# Minibinder variants against a bacterial MEKHLA domain-containing protein

The target is a bacterial MEKHLA domain-containing protein.

Target sequence: MVLKMEGPPFPTVAACLLDSYARRVGRELLHRSGDPLDDAQRLLAYEAIVLSHDAGVDPHFVYANSAAASLWRMSIEDMIGMASQLSAPSNARDDRARMLSDASRDGVLAGYNGERVASDGTRFWIMDATLWTVDGYSSGPGQAVVFSRWEPIDDV

Starting binder sequence: SLSLSEIKKELAEKIEKLAKAVAKGEDTEAAADEIVDFLKEELGLNEEGARIIRRIVSKPAFQSSLSEDADRGDYSSPVNFLLVMVELLNAEQ

Backbone model:
Amino acid sequence: MVLKMEGPPFPTVAACLLDSYARRVGRELLHRSGDPLDDAQRLLAYEAIVLSHDAGVDPHFVYANSAAASLWRMSIEDMIGMASQLSAPSNARDDRARMLSDASRDGVLAGYNGERVASDGTRFWIMDATLWTVDGYSSGPGQAVVFSRWEPIDDV
Amino acid sequence: SLSLSEIKKELAEKIEKLAKAVAKGEDTEAAADEIVDFLKEELGLNEEGARIIRRIVSKPAFQSSLSEDADRGDYSSPVNFLLVMVELLNAEQ
């Protein structure tokens, strides 16, 4: 788990994400050193957006890296514990729910595009996102997403 | 000594108290303290983890969705989130 703190990111949640990605997608998300603290720092600083939420009908974020926090215009600390559906505007939540259902059914979903909203109301289109099932959360399998492409959506 | 189902039920009741305080615009400190104290007592959350959870349950990002849980009469989502967080924080020892 990564919080807005002075120290390095927590290695346990980063390891869950990296191990699950390798298992579900079939390749490493990033080059790992093998040192859990260093690899947690690598994921925190990774250039692509990485988010993860727990299981259930109304999941909450348990992880966000620095790129995700920057895009959503929130601190990492503020993202942890937010209901993950709030990352999408209300008109996009049914589409997002369908995506999560497909990703859960298959364990992985690539090439997803969809509308999201930052904390200040700015809307943007995420592109070519990969979702995968995360093993290791006590409430059951969670989900994570990674993407590096997005475009702002202008008002009106 | 409490079973998992008893822990979930008691945690849901404490989250409900928080949700009511938020909905009424009342001071949330006591309800937040009750949640954290319960997690320390029953699940072994240490002082550092307790400070982290205390901040999480006090933030608008966590509190803003509680009205939907209250409308459904089902706090299982925030219960499950807090249990996941406690496990992750305890594992960071």

All structures are predicted, and each effect comes from comparing computed interfaces rather than from measurement.

## 1. E68→L, L89→I and E92→Q

Binder E68 hydrogen-bonds to target Q85 but lies near the like-charged D58. L89 has no persistent contact, and E92 meets target F10, P11 and T12. With these mutations in place, the target is predicted to be engaged better than by the starting design, and this variant becomes the reference.

L68 rests against target Q85 and L86, and I89 reaches P9. Q92 touches P9 and P11 while retaining hydrogen bonds to T12. Binder S65 and P78 gain target A83 and H60, respectively, while A91 loses T12. Less charge repulsion and more nonpolar contact may both help, but no mutation can be credited individually.

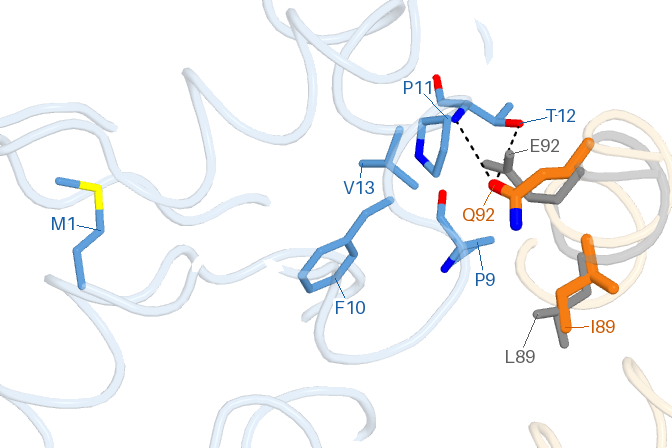
E92→Q and L89→I near target P9 to V13, with old side chains gray, new ones orange and target residues blue. The close-ups each come from a single predicted structure, whose polar contacts are dashed; the text goes by what most predictions agree on, which may be fewer bonds.

## 2. L68→N, R72→K and M85→I

Binder L68 contacts target Q85 and L86, R72 forms a salt bridge with D58, and M85 lies against V62 and I80. Compared with the reference, this variant is predicted to bind far more weakly.

N68 only grazes target Q85, K72 loses the salt bridge, and I85 retains V62 alone. Binder F62 and S65 also lose their contacts. All three replacements may fit less well, since two are shorter and the other trades leucine for a polar amide.

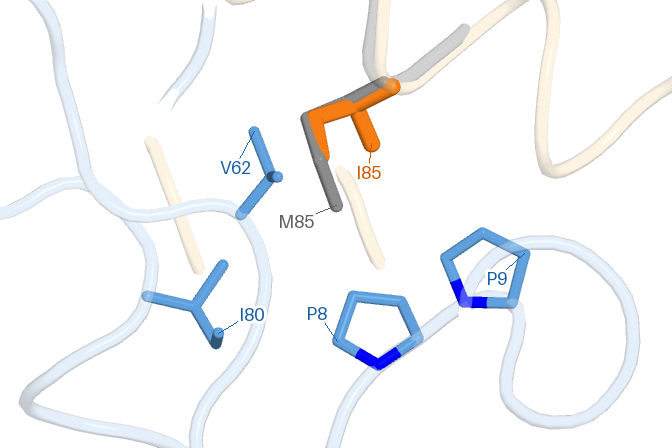
M85→I with target P8, P9, V62 and I80.

## 3. M85→Q

Binder M85, in helix 5, covers target V62 and I80. After M85→Q, the binder is expected to show a large loss in affinity relative to the reference.

No reliable binding arrangement emerges. Glutamine has a similar reach to methionine, so the likely cost is placing its polar amide against a hydrophobic patch.

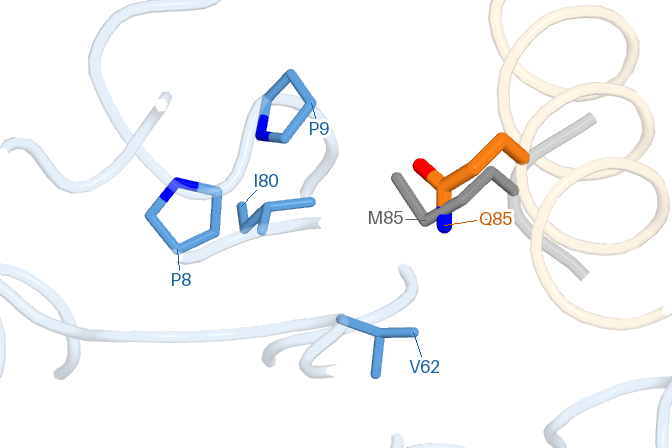
M85→Q with target P8, P9, V62 and I80.

## 4. E48→L

Binder E48, in helix 3, makes no lasting contact with the target. E48→L appears beneficial to predicted binding, and this variant becomes the reference.

L48 also stays clear of the target, although nearby binder I52 now meets target G7. The effect may be indirect, and the contacts do not establish its cause.

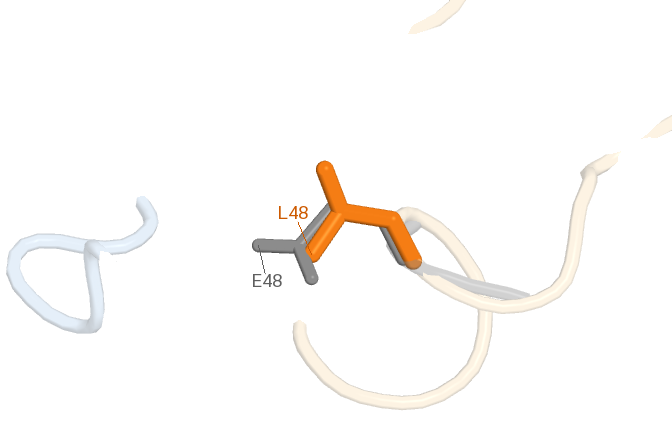
E48→L, with no target residue near enough to be drawn.

## 5. K59→R

Binder K59, in a loop, touches target E77 and D78 and forms a salt bridge with the latter. The modelled interface after K59→R is about as stable as before, and lysine is retained.

R59 reproduces these contacts, suggesting that either long, positively charged side chain suits this acidic patch.

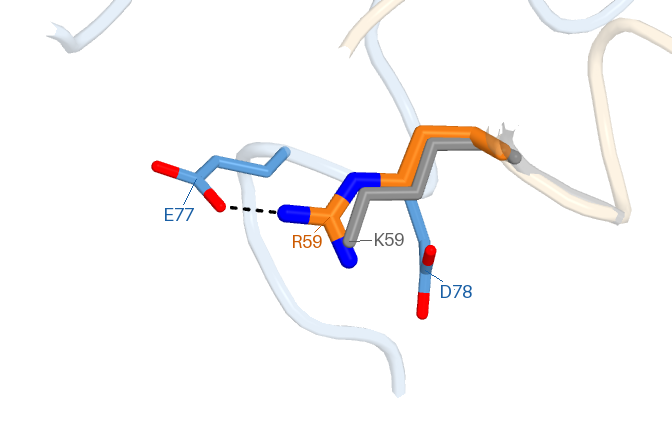
K59→R beside target E77 and D78.

## 6. F62→S

Binder F62, in helix 4, lies over target G81. With F62→S in place, the target is predicted to be engaged far worse than by the reference.

S62 merely brushes target I80, G81 and M82, and binder P78 loses target H60. Glycine leaves its backbone accessible to a flat ring, and serine is probably too small to cover that surface.

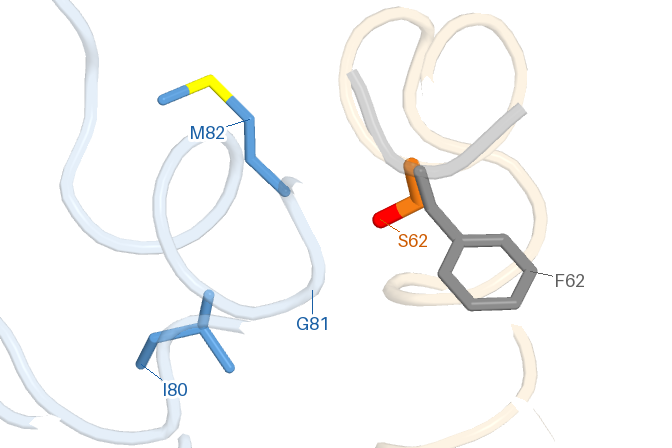
F62→S with target I80, G81 and M82.

## 7. I52→F, F62→L and Q92→L

Binder I52 contacts target G7, and F62 covers G81. Q92 touches P9 and P11, though its hydrogen bonds to T12 are not seen in the current reference. Against that reference, the variant is predicted to bind much more weakly.

The prediction settles on no dependable pose. Losing the ring at binder position 62 could contribute, as with serine, but the other mutations may also matter.

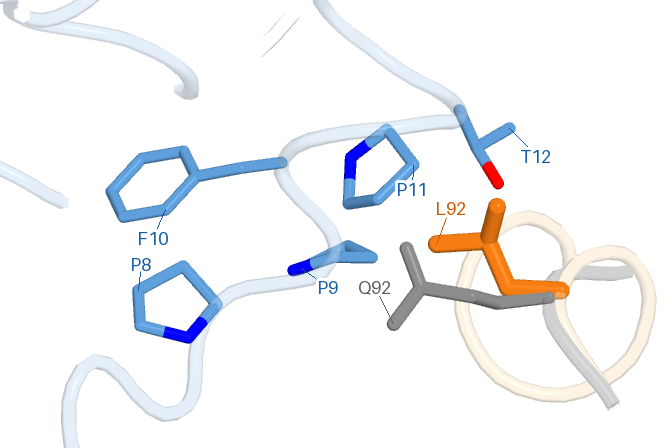
Q92→L overlaid on the reference pose, near target P8 to T12.

## 8. R72→Y, V84→I and Q92→M

Binder R72 pairs with target D58, V84 sits against Y137, S138 and S139, and Q92 meets P9 and P11. After these mutations, the binder shows a large loss in computed affinity relative to the reference.

Its placement is uncertain. Tyrosine cannot form the salt bridge, and isoleucine may crowd the target loop, but their effects cannot be separated from that of Q92→M.

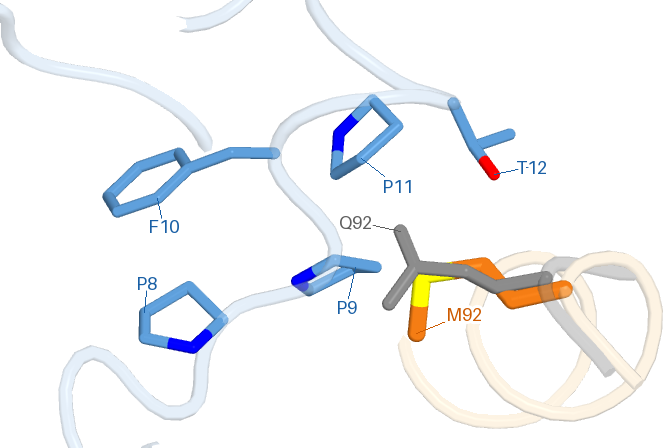
Q92→M overlaid on the reference pose, near target P8 to T12.

## 9. L83→E

Binder L83, in helix 5, makes only marginal contact with target S138. L83→E appears inconsequential for predicted binding and is not carried forward.

E83 is equally peripheral, which probably explains why a charge is tolerated. Binder E87 loses its hydrogen bond to target S138 without evident cost.

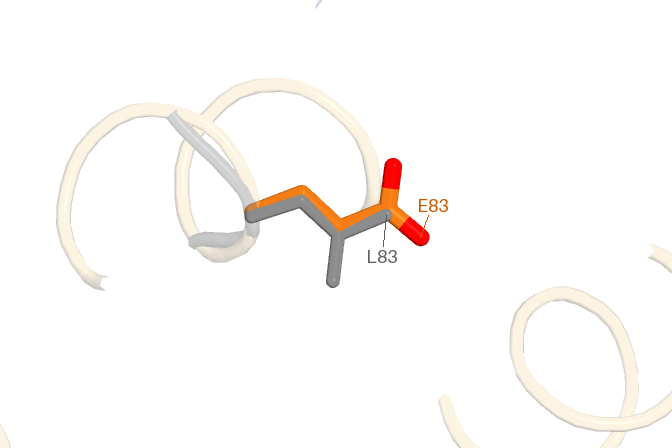
L83→E, with no target residue within drawing range.

## 10. R55→I, F62→Y and S77→T

Binder R55 forms a salt bridge with target E77, F62 covers G81, and S77 nestles against D58, hydrogen-bonding to its backbone. The modelled interface after these mutations is far less stable than that of the reference.

No trustworthy pose results. Isoleucine removes a complementary charge, while the added hydroxyl of tyrosine and methyl of threonine may fit poorly. Any of these could be responsible.

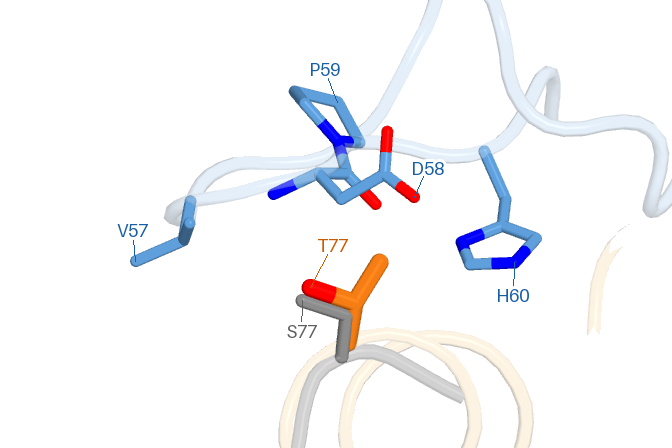
S77→T overlaid on the reference pose, near target V57, D58, P59 and H60.

## 11. R55→I, S77→H and I89→V

Binder R55 and S77 make polar contacts with target E77 and D58, respectively, and I89 touches P9. With these three mutations in place, the target is predicted to be engaged much less well than by the reference.

The binder cannot be positioned reliably. Both variants containing R55→I fare poorly, but both also enlarge S77, so the importance of the salt bridge remains unresolved.

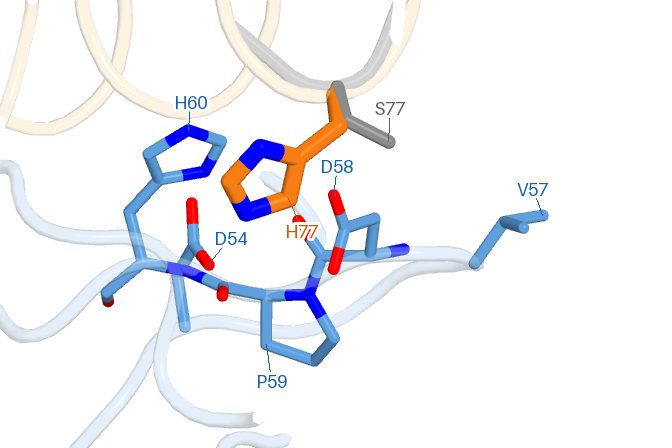
S77→H overlaid on the reference pose, near target D54 and V57 to H60.

## 12. F81→L, V84→A and L88→I

All three positions lie in binder helix 5. F81 contacts target H60, V62, I80 and G81 and makes a backbone hydrogen bond with D54. V84 meets Y137 to S139, and L88 touches P9, T12, V13 and Y137. Relative to the reference, this variant is expected to bind far more weakly.

No well-defined complex is obtained. The replacements are all hydrophobic, which suggests that size and shape also matter along this face.

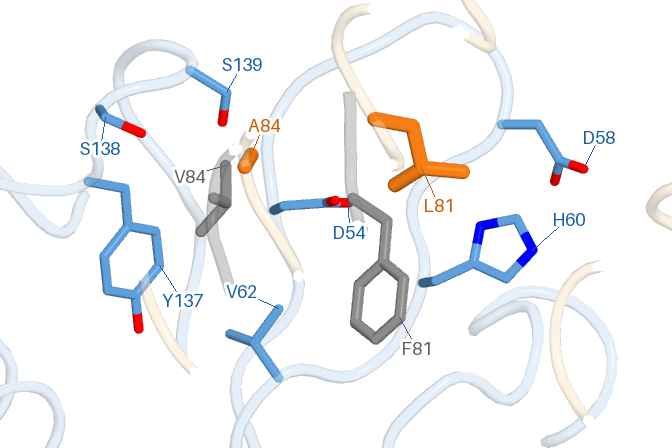
F81→L and V84→A with target D54, D58, H60, V62 and Y137 to S139.

## 13. F62→P

Binder F62 presents its ring to target G81. After F62→P, the binder is predicted to show a large drop in affinity relative to the reference.

The pose shifts, and P62 finds no lasting partner. Binder K59, A61 and S65 lose interactions with target E77, M82 and A83, respectively. Besides removing the ring, proline may distort helix 4.

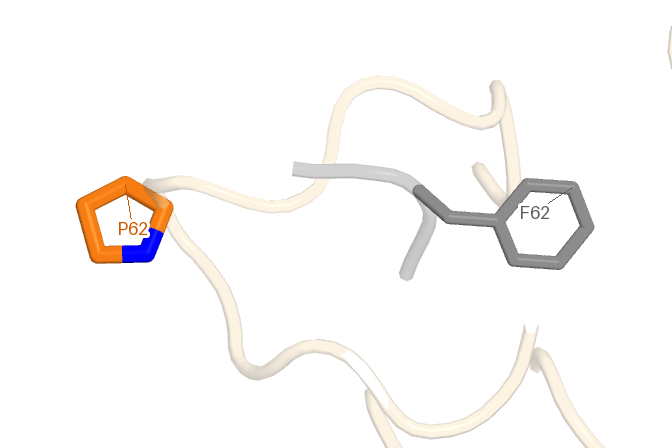
F62→P, with the old binder laid onto the new pose and no target residue close enough to draw.

## 14. A61→S, F81→H and Q92→A

Binder A61 touches target M82, F81 occupies the patch around H60, V62, I80 and G81, and Q92 meets P9 and P11. Together, these mutations appear detrimental to predicted binding.

S61 keeps target M82 and adds a hydrogen bond to the D78 backbone. H81 hydrogen-bonds to D54 and retains H60 and G81, but loses V62 and I80, while A92 only skims T12. Binder I89 gains target F10, whereas M85 loses P9 and L88 loses P9 and Y137. The lost nonpolar contact probably outweighs the gains.

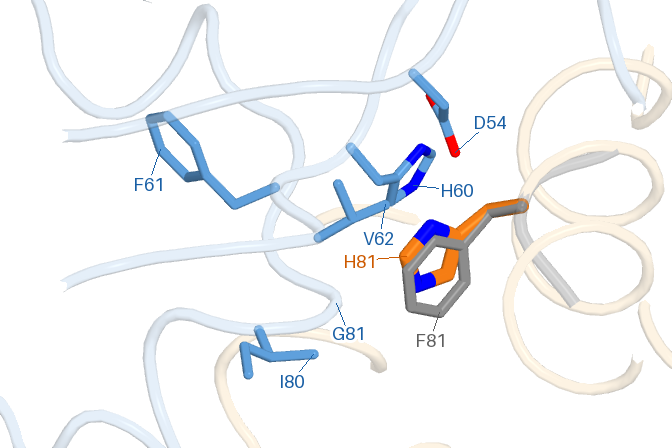
F81→H with target D54, H60, F61, V62, I80 and G81.

## 15. S77→F

Binder S77 sits close to target D58 and hydrogen-bonds to its backbone. The modelled interface after S77→F is much less stable than before.

No credible pose is found. Phenylalanine lacks the hydroxyl and is probably too bulky. A tight site would also fit the results for the threonine and histidine variants, although those carry other mutations.

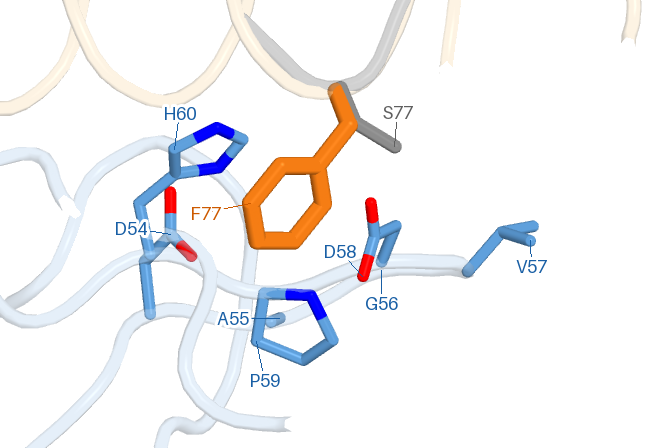
S77→F overlaid on the reference pose, near target D54 to H60.

## 16. F81→Q

Binder F81 rests among target H60, V62, I80 and G81. With F81→Q in place, the target is predicted to be engaged far worse than by the reference.

The binding arrangement is unresolved. A flexible polar amide probably cannot replace the broad nonpolar ring, in keeping with the poorer outcomes of the variants containing leucine or histidine here.

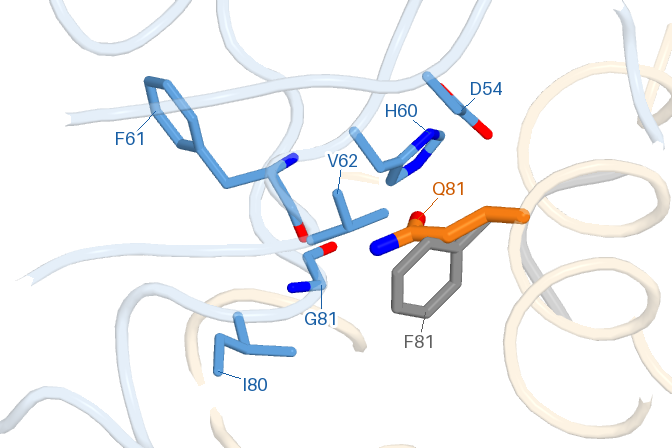
F81→Q overlaid on the reference pose, near target D54, H60, V62, I80 and G81.

## Final design and target preferences

The best design is variant 4, which carries E48→L, E68→L, L89→I and E92→Q. Its interface is modelled with confidence, and it is predicted to bind far better than the starting design.

Final binder sequence: SLSLSEIKKELAEKIEKLAKAVAKGEDTEAAADEIVDFLKEELGLNELGARIIRRIVSKPAFQSSLSLDADRGDYSSPVNFLLVMVELINAQQ

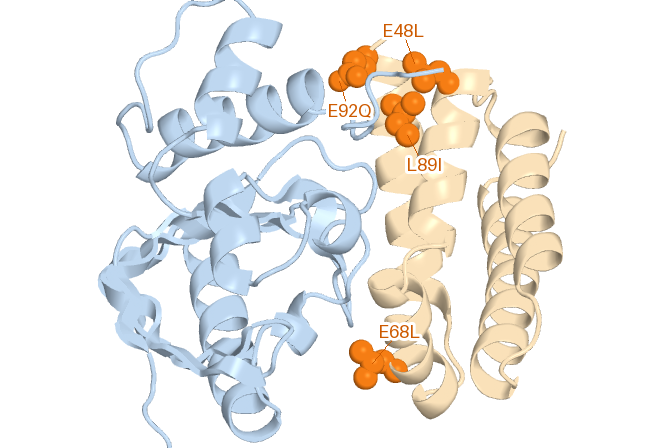
The final complex, with the target pale blue, the binder pale orange and side chains that differ from the start as orange spheres.

The predictions favor a hydrophobic center, with binder F81 and M85 against target V62 and I80, and binder F62 over target G81. They also favor the small binder S77 beside the target D58 backbone. Single mutations support each of these four positions.

Evidence from combined mutations favors keeping binder V84 and L88 against target Y137, L68 against Q85 and L86, and I89 and Q92 against P9. The modelled interface pairs binder R55, K59 and R72 with target E77, D78 and D58, respectively, and arginine serves about equally well at position 59. Leucine is preferred to glutamate at binder position 48, for reasons that remain unclear.

The changes to avoid, according to the predictions, are polar replacements of binder F81 or M85, serine or proline in place of F62, and added bulk at S77.